# A nanobody interface with the toxin HigB

The target was the mRNA interferase HigB from Endozoicomonas.

Target sequence: MHIIAKKKFVEATQKHPRYADAIMETYQVLSKGSFTDTHVLQRIFKSLERFRYDKDAYIIDISGNHMRLIGIFYFKSQKVFIKHIVDHKEYDQIIKRCRKGGKL

Starting nanobody, numbered sequentially along the chain: QVQLQESGGGLVQAGGSLRLSCAASGRDFSDFTIGWFRQAPGKEREFVAAINLKVGVTKYVDSVKGRFTISRDNSKNTVYLEMNSLKPEDTAVYYCGALEGFPSGISNPEIYEYWGQGTQVTVSS

This is the structural model for those sequences.
């Protein structure tokens, strides 16, 4: 898929160096792969979940539950917009914001 | 019946080369990761290299980087491990394993669903 943007992955590896290999592995799989729908994507990423507060947003766990990627997936155009790559603490803050009608 | 079959093991001198093959059959493996592991006598099975058959992403243990190359031929459902610059420390039984997808922890043998019988690789000094 076309990833917008690789910069989000690079920034996440700098902030979370312990998980850098797992973060960049996720980038490589998304970048090299073609995924026609969520079922095909979930066969590669078993943790795939829909993000409740945005219809095209999905969550992928990185390194178990230590890190989470939130992205907007356009399967027809094979594009993904990376919104966040964060630990569970920052993920909870994002959830709280989105429950109150805040921006993803 | 699901089968993984290794081949290409043998005896070689240090500095030599071998090519291992892992042939997968009995189900659809198109989304699977195929991993090579090795086990020396009295030791636990350790990760060597893996490749995902759908996306072609690879992973290697550091001790084999630059010496071993993992590759795939999806038309034959076969994975190859090209082993160059072999050392006595590479002596082991080599196993291929299969697991669905590309989850975190592909270097952990416990998450693999299917295993082959193994092929002996012996590197003499």
């Amino acid at each position: 898929m076309h990833i917008i943007a690789k910069k989000k992955f690079v920034e996440a590896t700098q902030k979370h160096p312990r998980y850098a290999d797992a973060i960049m592995e996720t980038y490589q799989v998304l970048s090299k792969g073609s995924f026609t729908d969520t079922h095909v994507l979930q066969r590669i990423f078993k943790s795939l979940e829909r993000f409740r507060y945005d219809k095209d947003a999905y969550i992928i766990d990185i390194s178990g539950n230590h890190m989470r990627l939130i992205g907007i997936f356009y399967f027809k155009s094979q594009k993904v917009f990376i919104k966040h790559i964060v630990d569970h603490k920052e993920y909870d803050q994002i959830i709280k914001r989105c429950r109150k009608g805040g921006k993803l | 019946q699901v089968q993984l079959q290794e081949s290409g093991g043998g005896l070689v001198q240090a500095g030599g080369s071998l090519r291992l093959s892992c042939a997968a059959s009995g189900r659809d493996f198109s989304d699977f990761t195929i991993g090579w592991f090795r086990q020396a006598p009295g030791k636990e099975r350790e990760f060597v290299a893996a490749i995902n058959l759908k996306v072609g992403v690879t992973k290697y243990v550091d001790s084999v980087k630059g010496r071993f190359t993992i590759s795939r031929d999806n038309s034959k459902n076969t994975v190859y491990l090209e082993m160059n610059s072999l050392k006595p420390e590479d002596t082991a039984v080599y196993y291929c394993g299969a697991l669905e997808g590309f989850p975190s922890g592909i270097s952990n043998p416990e998450i693999y669903e299917y295993w082959g019988q193994g092929t002996q690789v012996t590197v003499s000094s």

All structures and binding effects described here were predicted by computation, and none was measured in a laboratory.

## CDR1 and CDR3 around target R43 and I44

The first variant combined D31E in CDR1 with F102L in CDR3. Binder D31 had formed a salt bridge with target R43, while F102 rested against target V29 and made a backbone-to-backbone hydrogen bond with target I44. The variant scored far below the starting design, which remained the template, the best design so far and the base for further swaps. It could not be placed reliably on the target, so neither the longer acid nor the missing ring could be singled out.

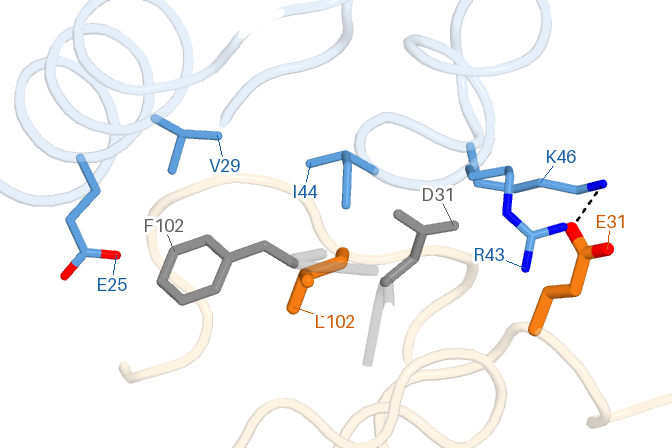
F102L and D31E near target V29, R43 and I44, with old side chains gray, new ones orange and target residues blue. The close-ups each come from a single predicted structure, whose polar contacts are dashed; the discussion ignores those that don't recur across predictions.

D31E was then made alone, lengthening the partner of target R43 by one methylene. This swap was computed to be unfavorable, though less so than the pair, and its placement was again uncertain. Keeping the charge was not enough, perhaps because reach also mattered. The milder loss suggested that F102L had added a cost of its own.

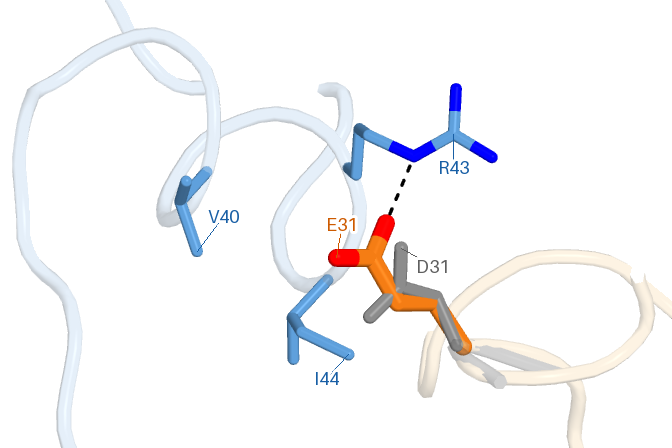
D31E beside target V40, R43 and I44.

Next came G101D and S104R in CDR3. Binder G101 had only grazed target R43 and I44, and S104 had lain against target S63, hydrogen bonding to its backbone. The modelled interface deteriorated sharply, leaving no dependable binding geometry. Both swaps put larger, charged groups in place of small residues, and either could have disturbed the loop.

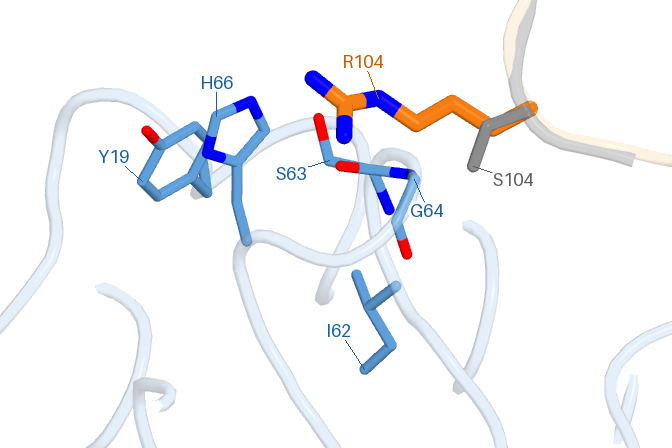
S104R, overlaid on the earlier design's pose, near target I62, S63 and G64.

## Along the CDR3 loop

I106L and E110G changed two CDR3 residues that had no consistent contact with the target. The variant scored above the template and replaced it. Neither new residue made a lasting contact either, so the contacts did not explain the gain. A change in the loop's preferred shape or charge was possible, but the two swaps were never separated.

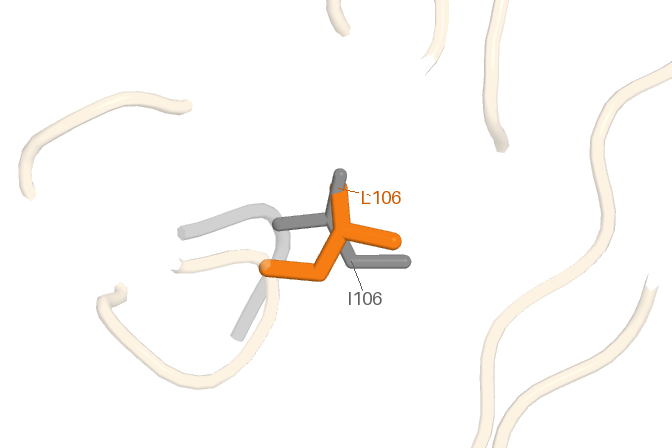
I106L, with no target residue close enough to be drawn.

E100Y, G101L and F102Y rewrote three consecutive positions. In the template, binder E100 formed salt bridges with target R43 and K46, G101 skirted target R43 and I44, and F102 met target V29 and I44. Together the swaps were computed to be strongly unfavorable, and no trustworthy pose emerged. Removing an acid from between two basic residues was a plausible cause, as was the added bulk.

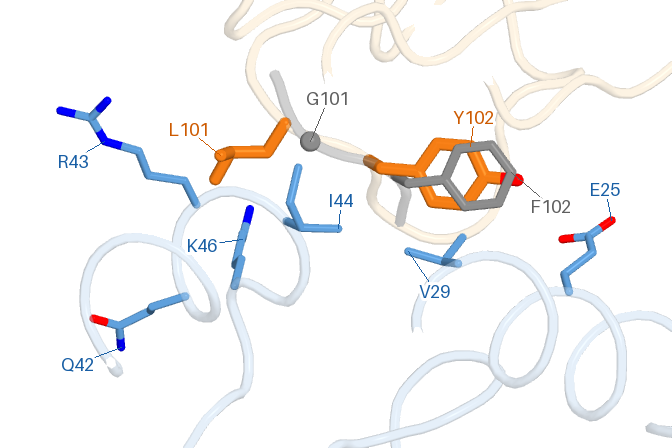
F102Y and G101L among target V29, R43, I44 and K46.

## CDR2 and the neighboring loops

Another variant joined N52D and V57S in CDR2 to F102Y. Binder N52 had brushed target I44, V57 had lain along target Q28, V29 and K32, and F102 had covered V29. It scored far below the template, with its position on the target unresolved. All three swaps added polarity around the nonpolar V29 and I44, which may have made that surface harder to bury.

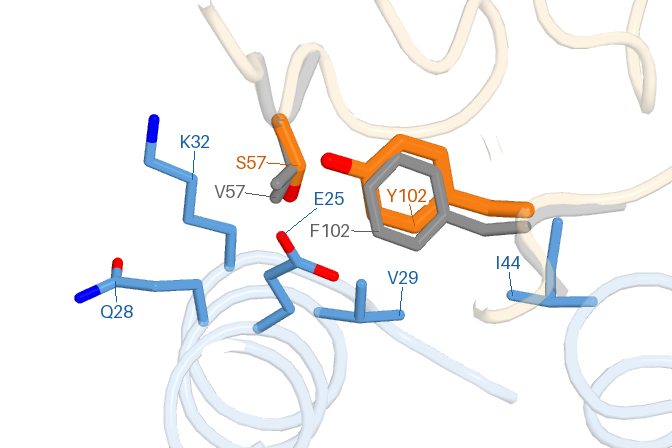
F102Y and V57S, overlaid on the earlier design's pose, near target Q28, V29, K32 and I44.

D31E was tried alone on the template carrying L106 and G110, where D31 still paired with target R43. This time the modelled interface deteriorated severely, and the complex was again poorly defined. In both backgrounds, the shorter aspartate appeared to suit the site better.

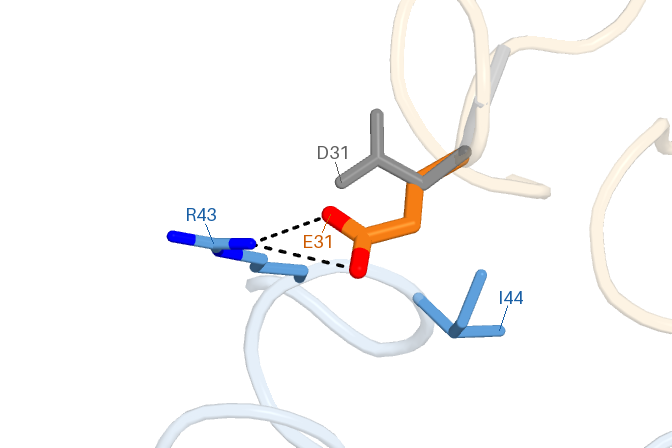
D31E next to target R43 and I44.

K54M removed the charge from a CDR2 side chain that leaned on target I44. The variant scored about level with the template and was not carried forward. M54 reached target F35 and V40 as well as I44. Binder D28 and S30 gained polar contacts with target R43, and D31 gained a salt bridge with target K46. However, binder V57 lost target Q28, K59 lost its close fit against target E25, and S104 lost a hydrogen bond to target G64. Gains on one side seemed to offset losses on the other.

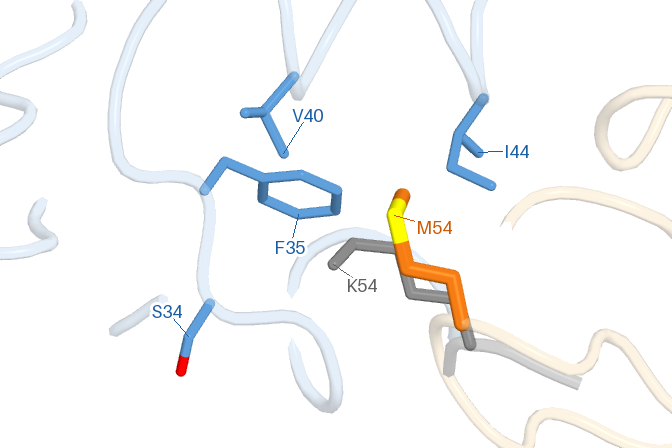
K54M beside target F35, V40 and I44.

D31W and S104L put hydrophobic groups at two polar contacts: the salt bridge from binder D31 to target R43, and the hydrogen bonds from binder S104 to the backbone of target S63 and G64. The pair was computed to be highly unfavorable and gave no settled pose. Neither new side chain could reproduce the old polar interactions, a likely cost.

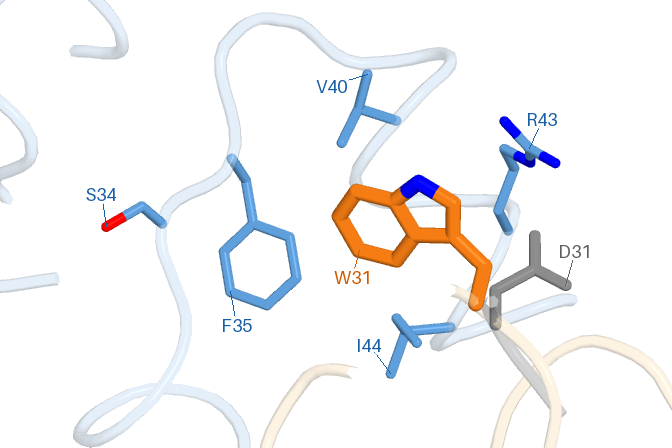
D31W near target F35, V40, R43 and I44.

D31W appeared again with G101S and S104R, altering the binder's partner for target R43, the glycine beside target I44 and the serine at target S63. This variant fell far below the template in score and could not be docked with confidence. The lost salt bridge and the crowding of small CDR3 positions were both candidate explanations.

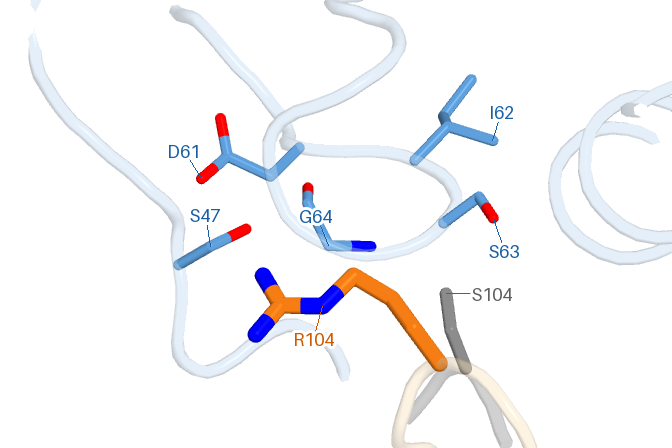
S104R near target D61, I62, S63 and G64.

D31G and N52R stripped away the side chain paired with target R43 and enlarged the one that lightly met target I44. The modelled interface deteriorated greatly, with no clear arrangement of the two proteins. An acid had been removed and a base added near a positively charged part of the target, so electrostatics may have contributed.

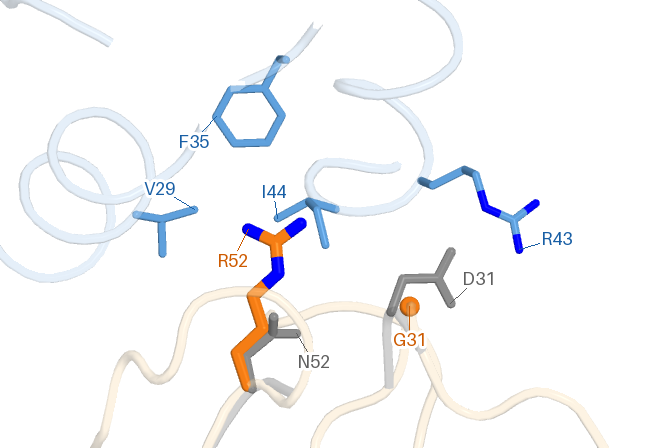
N52R and D31G, overlaid on the earlier design's pose, near target V29, F35, R43 and I44.

V55Y and V57Y replaced two CDR2 valines. Binder V55 had nestled against target V29, G33 and F35, and V57 against target Q28, V29 and K32. The double swap scored far below the template and left the pose in doubt. The valines probably sat too close to the target helix and its adjoining loop to leave room for both rings.

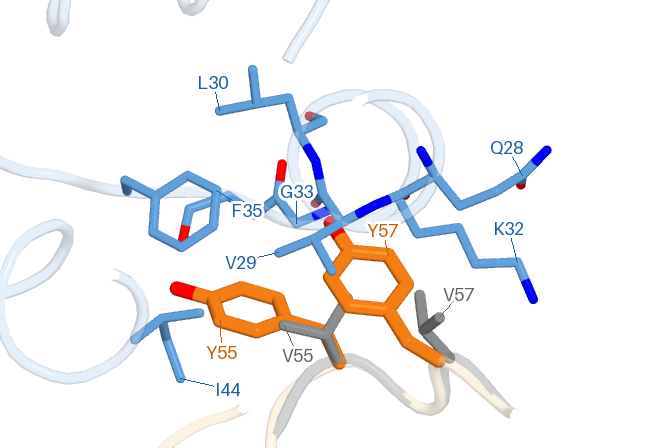
V55Y and V57Y, overlaid on the earlier design's pose, along target Q28, V29, K32, G33 and F35.

## The surface around target V29 and I44

F102I changed only the binder residue that covered target V29 and bonded through its backbone to target I44. It was computed to be strongly unfavorable, and no reliable complex was obtained. Hydrophobicity alone was evidently insufficient on this template. A branched side chain may have failed to fill the space occupied by the flat phenyl ring.

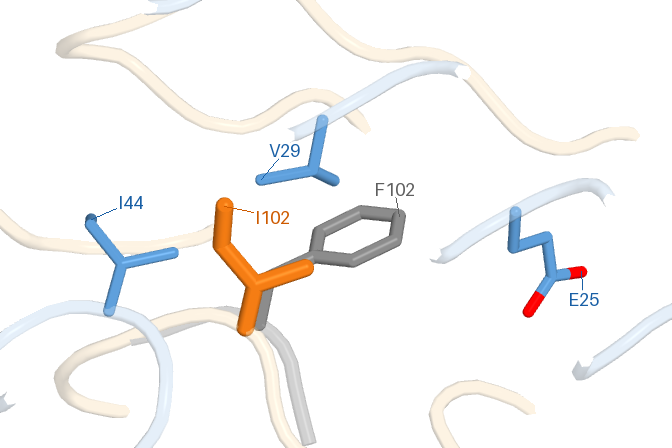
F102I, overlaid on the earlier design's pose, near target E25, V29 and I44.

G101F added a ring where the binder had made only glancing contact with target R43 and I44. The modelled interface deteriorated markedly, and the nanobody's placement became uncertain. Every variant that replaced G101 lost heavily, suggesting that the loop needed either the absence of a side chain or the backbone freedom of glycine.

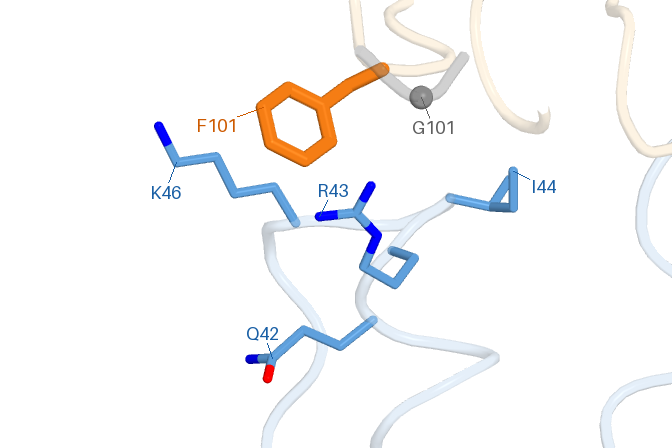
G101F beside target Q42, R43, I44 and K46.

V57I added a single carbon to the binder side chain lying on target Q28, V29 and K32. The variant scored far below the template, without a credible pose. The contacts did not account for so large an effect. Since the variants with serine and tyrosine here also lost, a close match to valine's size and shape was a reasonable inference.

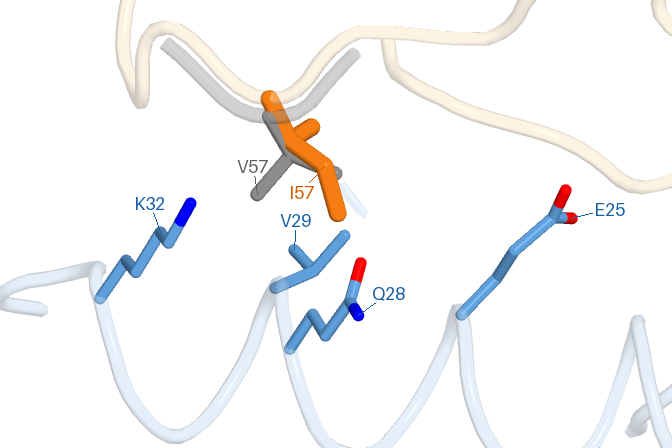
V57I against target Q28, V29 and K32.

N52V exchanged the binder's polar amide at the fringe of target I44 for a small hydrophobic group. The modelled interface improved greatly, and this variant became the template. V52 itself made only slight contact with target V29. Elsewhere, the backbone of binder G56 gained a hydrogen bond to target K32, K59 formed a salt bridge with target D21, and F102 reached target T26. Binder S104 loosened from target S63 and lost its bond to G64. Removing a polar group from a nonpolar neighborhood may have let the loops settle against the helix, consistent with the losses in the variants carrying aspartate or arginine here.

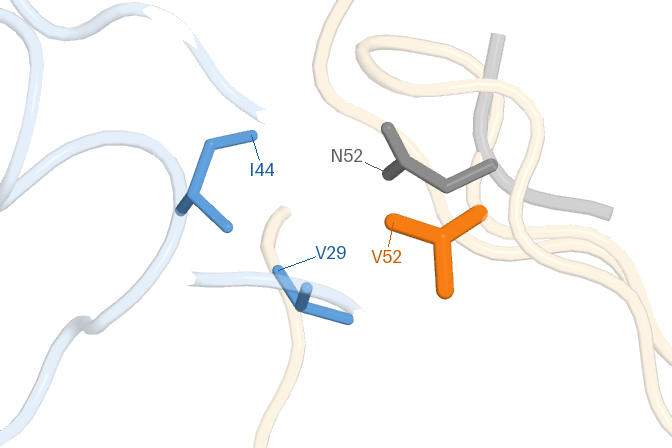
N52V near target V29 and I44.

## The loops along the target's E25 helix

F102S and S104R were made on the V52 template. Binder F102 now lay among target E25, T26, V29, I44 and F45, while S104 touched target A22 and hydrogen bonded to the S63 backbone. The variant scored below the template. S102 kept the backbone bond to I44 but lost the ring's contacts, and R104 only skimmed A22, E25 and S63. Binder V52 and P103 moved against target V29 and E25, respectively. The lost ring and serine hydrogen bond were both likely costs. Unlike earlier variants at these positions, this one kept a defined pose, possibly helped by V52.

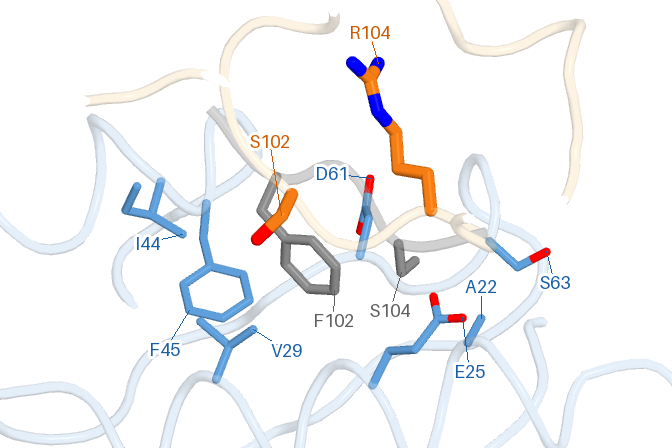
F102S and S104R among target A22, E25, V29, I44, F45 and S63.

D31E, V55E and G105R changed one residue in each CDR. Binder D31 had paired with target R43, V55 had contacted target V29 and G33, and the G105 backbone had hydrogen bonded to target E25. The combination was computed to be very unfavorable, with no well-defined complex. D31E had already been costly alone, but a charge against V29 or the loss of another loop glycine could also have contributed.

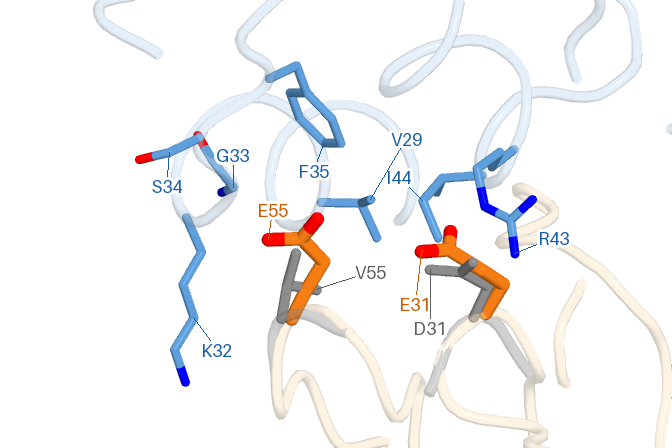
V55E and D31E, overlaid on the earlier design's pose, near target V29, G33, F35 and R43.

K54M returned alongside P103K and P109E. Binder K54 had rested on target I44, P103 had lightly met target S63 and G64, and P109 had no stable contact. The variant scored above the template and took its place. M54 stayed on I44, while K103 and E109 made no persistent contacts. Binder V52 closed onto target V29 and I44, V55 also reached I44, and D31 drew away from target R43. Fuller burial of I44 may have helped, as may releasing two proline constraints in CDR3. K54M alone had been neutral on an earlier template, so no single swap could be credited.

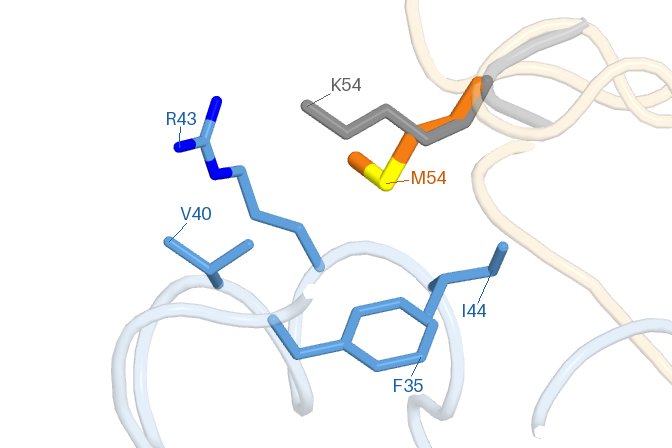
K54M near target F35, V40, R43 and I44.

## The complex and what HigB asks of a binder

The best design carried N52V, K54M, P103K, I106L, P109E and E110G. It scored far above the starting nanobody, and its interface was predicted with confidence.

Its sequence was: QVQLQESGGGLVQAGGSLRLSCAASGRDFSDFTIGWFRQAPGKEREFVAAIVLMVGVTKYVDSVKGRFTISRDNSKNTVYLEMNSLKPEDTAVYYCGALEGFKSGLSNEGIYEYWGQGTQVTVSS

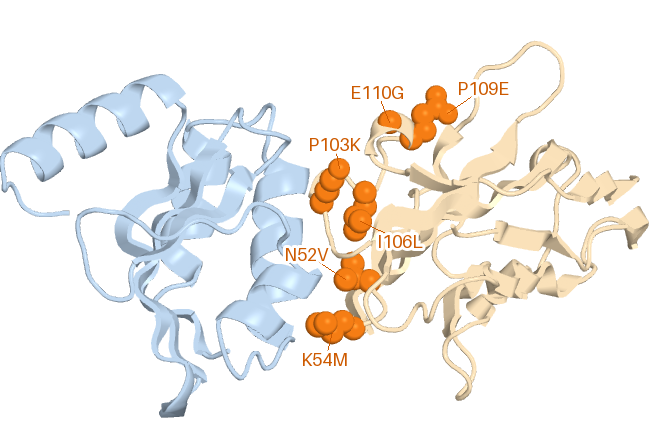
The whole final complex, with the target pale blue, the binder pale orange and side chains that differ from the start shown as orange spheres.

The predictions favored a closely fitted hydrophobic cover over target V29 and I44. Binder V52, V55 and V57 supplied compact nonpolar side chains, and position 54 accepted either methionine or lysine against I44. Binder F102 spread its ring across target E25, T26, V29, I44 and F45 while its backbone bonded to I44. Valine at 52 was the clearest gain from a single swap.

Around that center, the models favored complementary charges and backbone hydrogen bonds. Binder K59 paired with target D21 and E25, and E100 with target K46. The backbone of binder G56 bonded to target K32, and those of G105 and L106 to target E25. A small hydroxyl at binder 104 suited the backbone of target S63. Aspartate remained the safest choice at binder 31, although it was not among the final design's firm contacts.

The changes to avoid, by these predictions, were a side chain at binder 101, replacement of the phenylalanine at 102, extra bulk at 57 and glutamate at 31. Variants with charges at 52 or 55, a ring at 55, no acid at 100 or large residues at 104 also fared poorly, though only in combination with other swaps. The CDR3 positions that initially made little or no contact, namely 103, 106, 109 and 110, offered more room for change.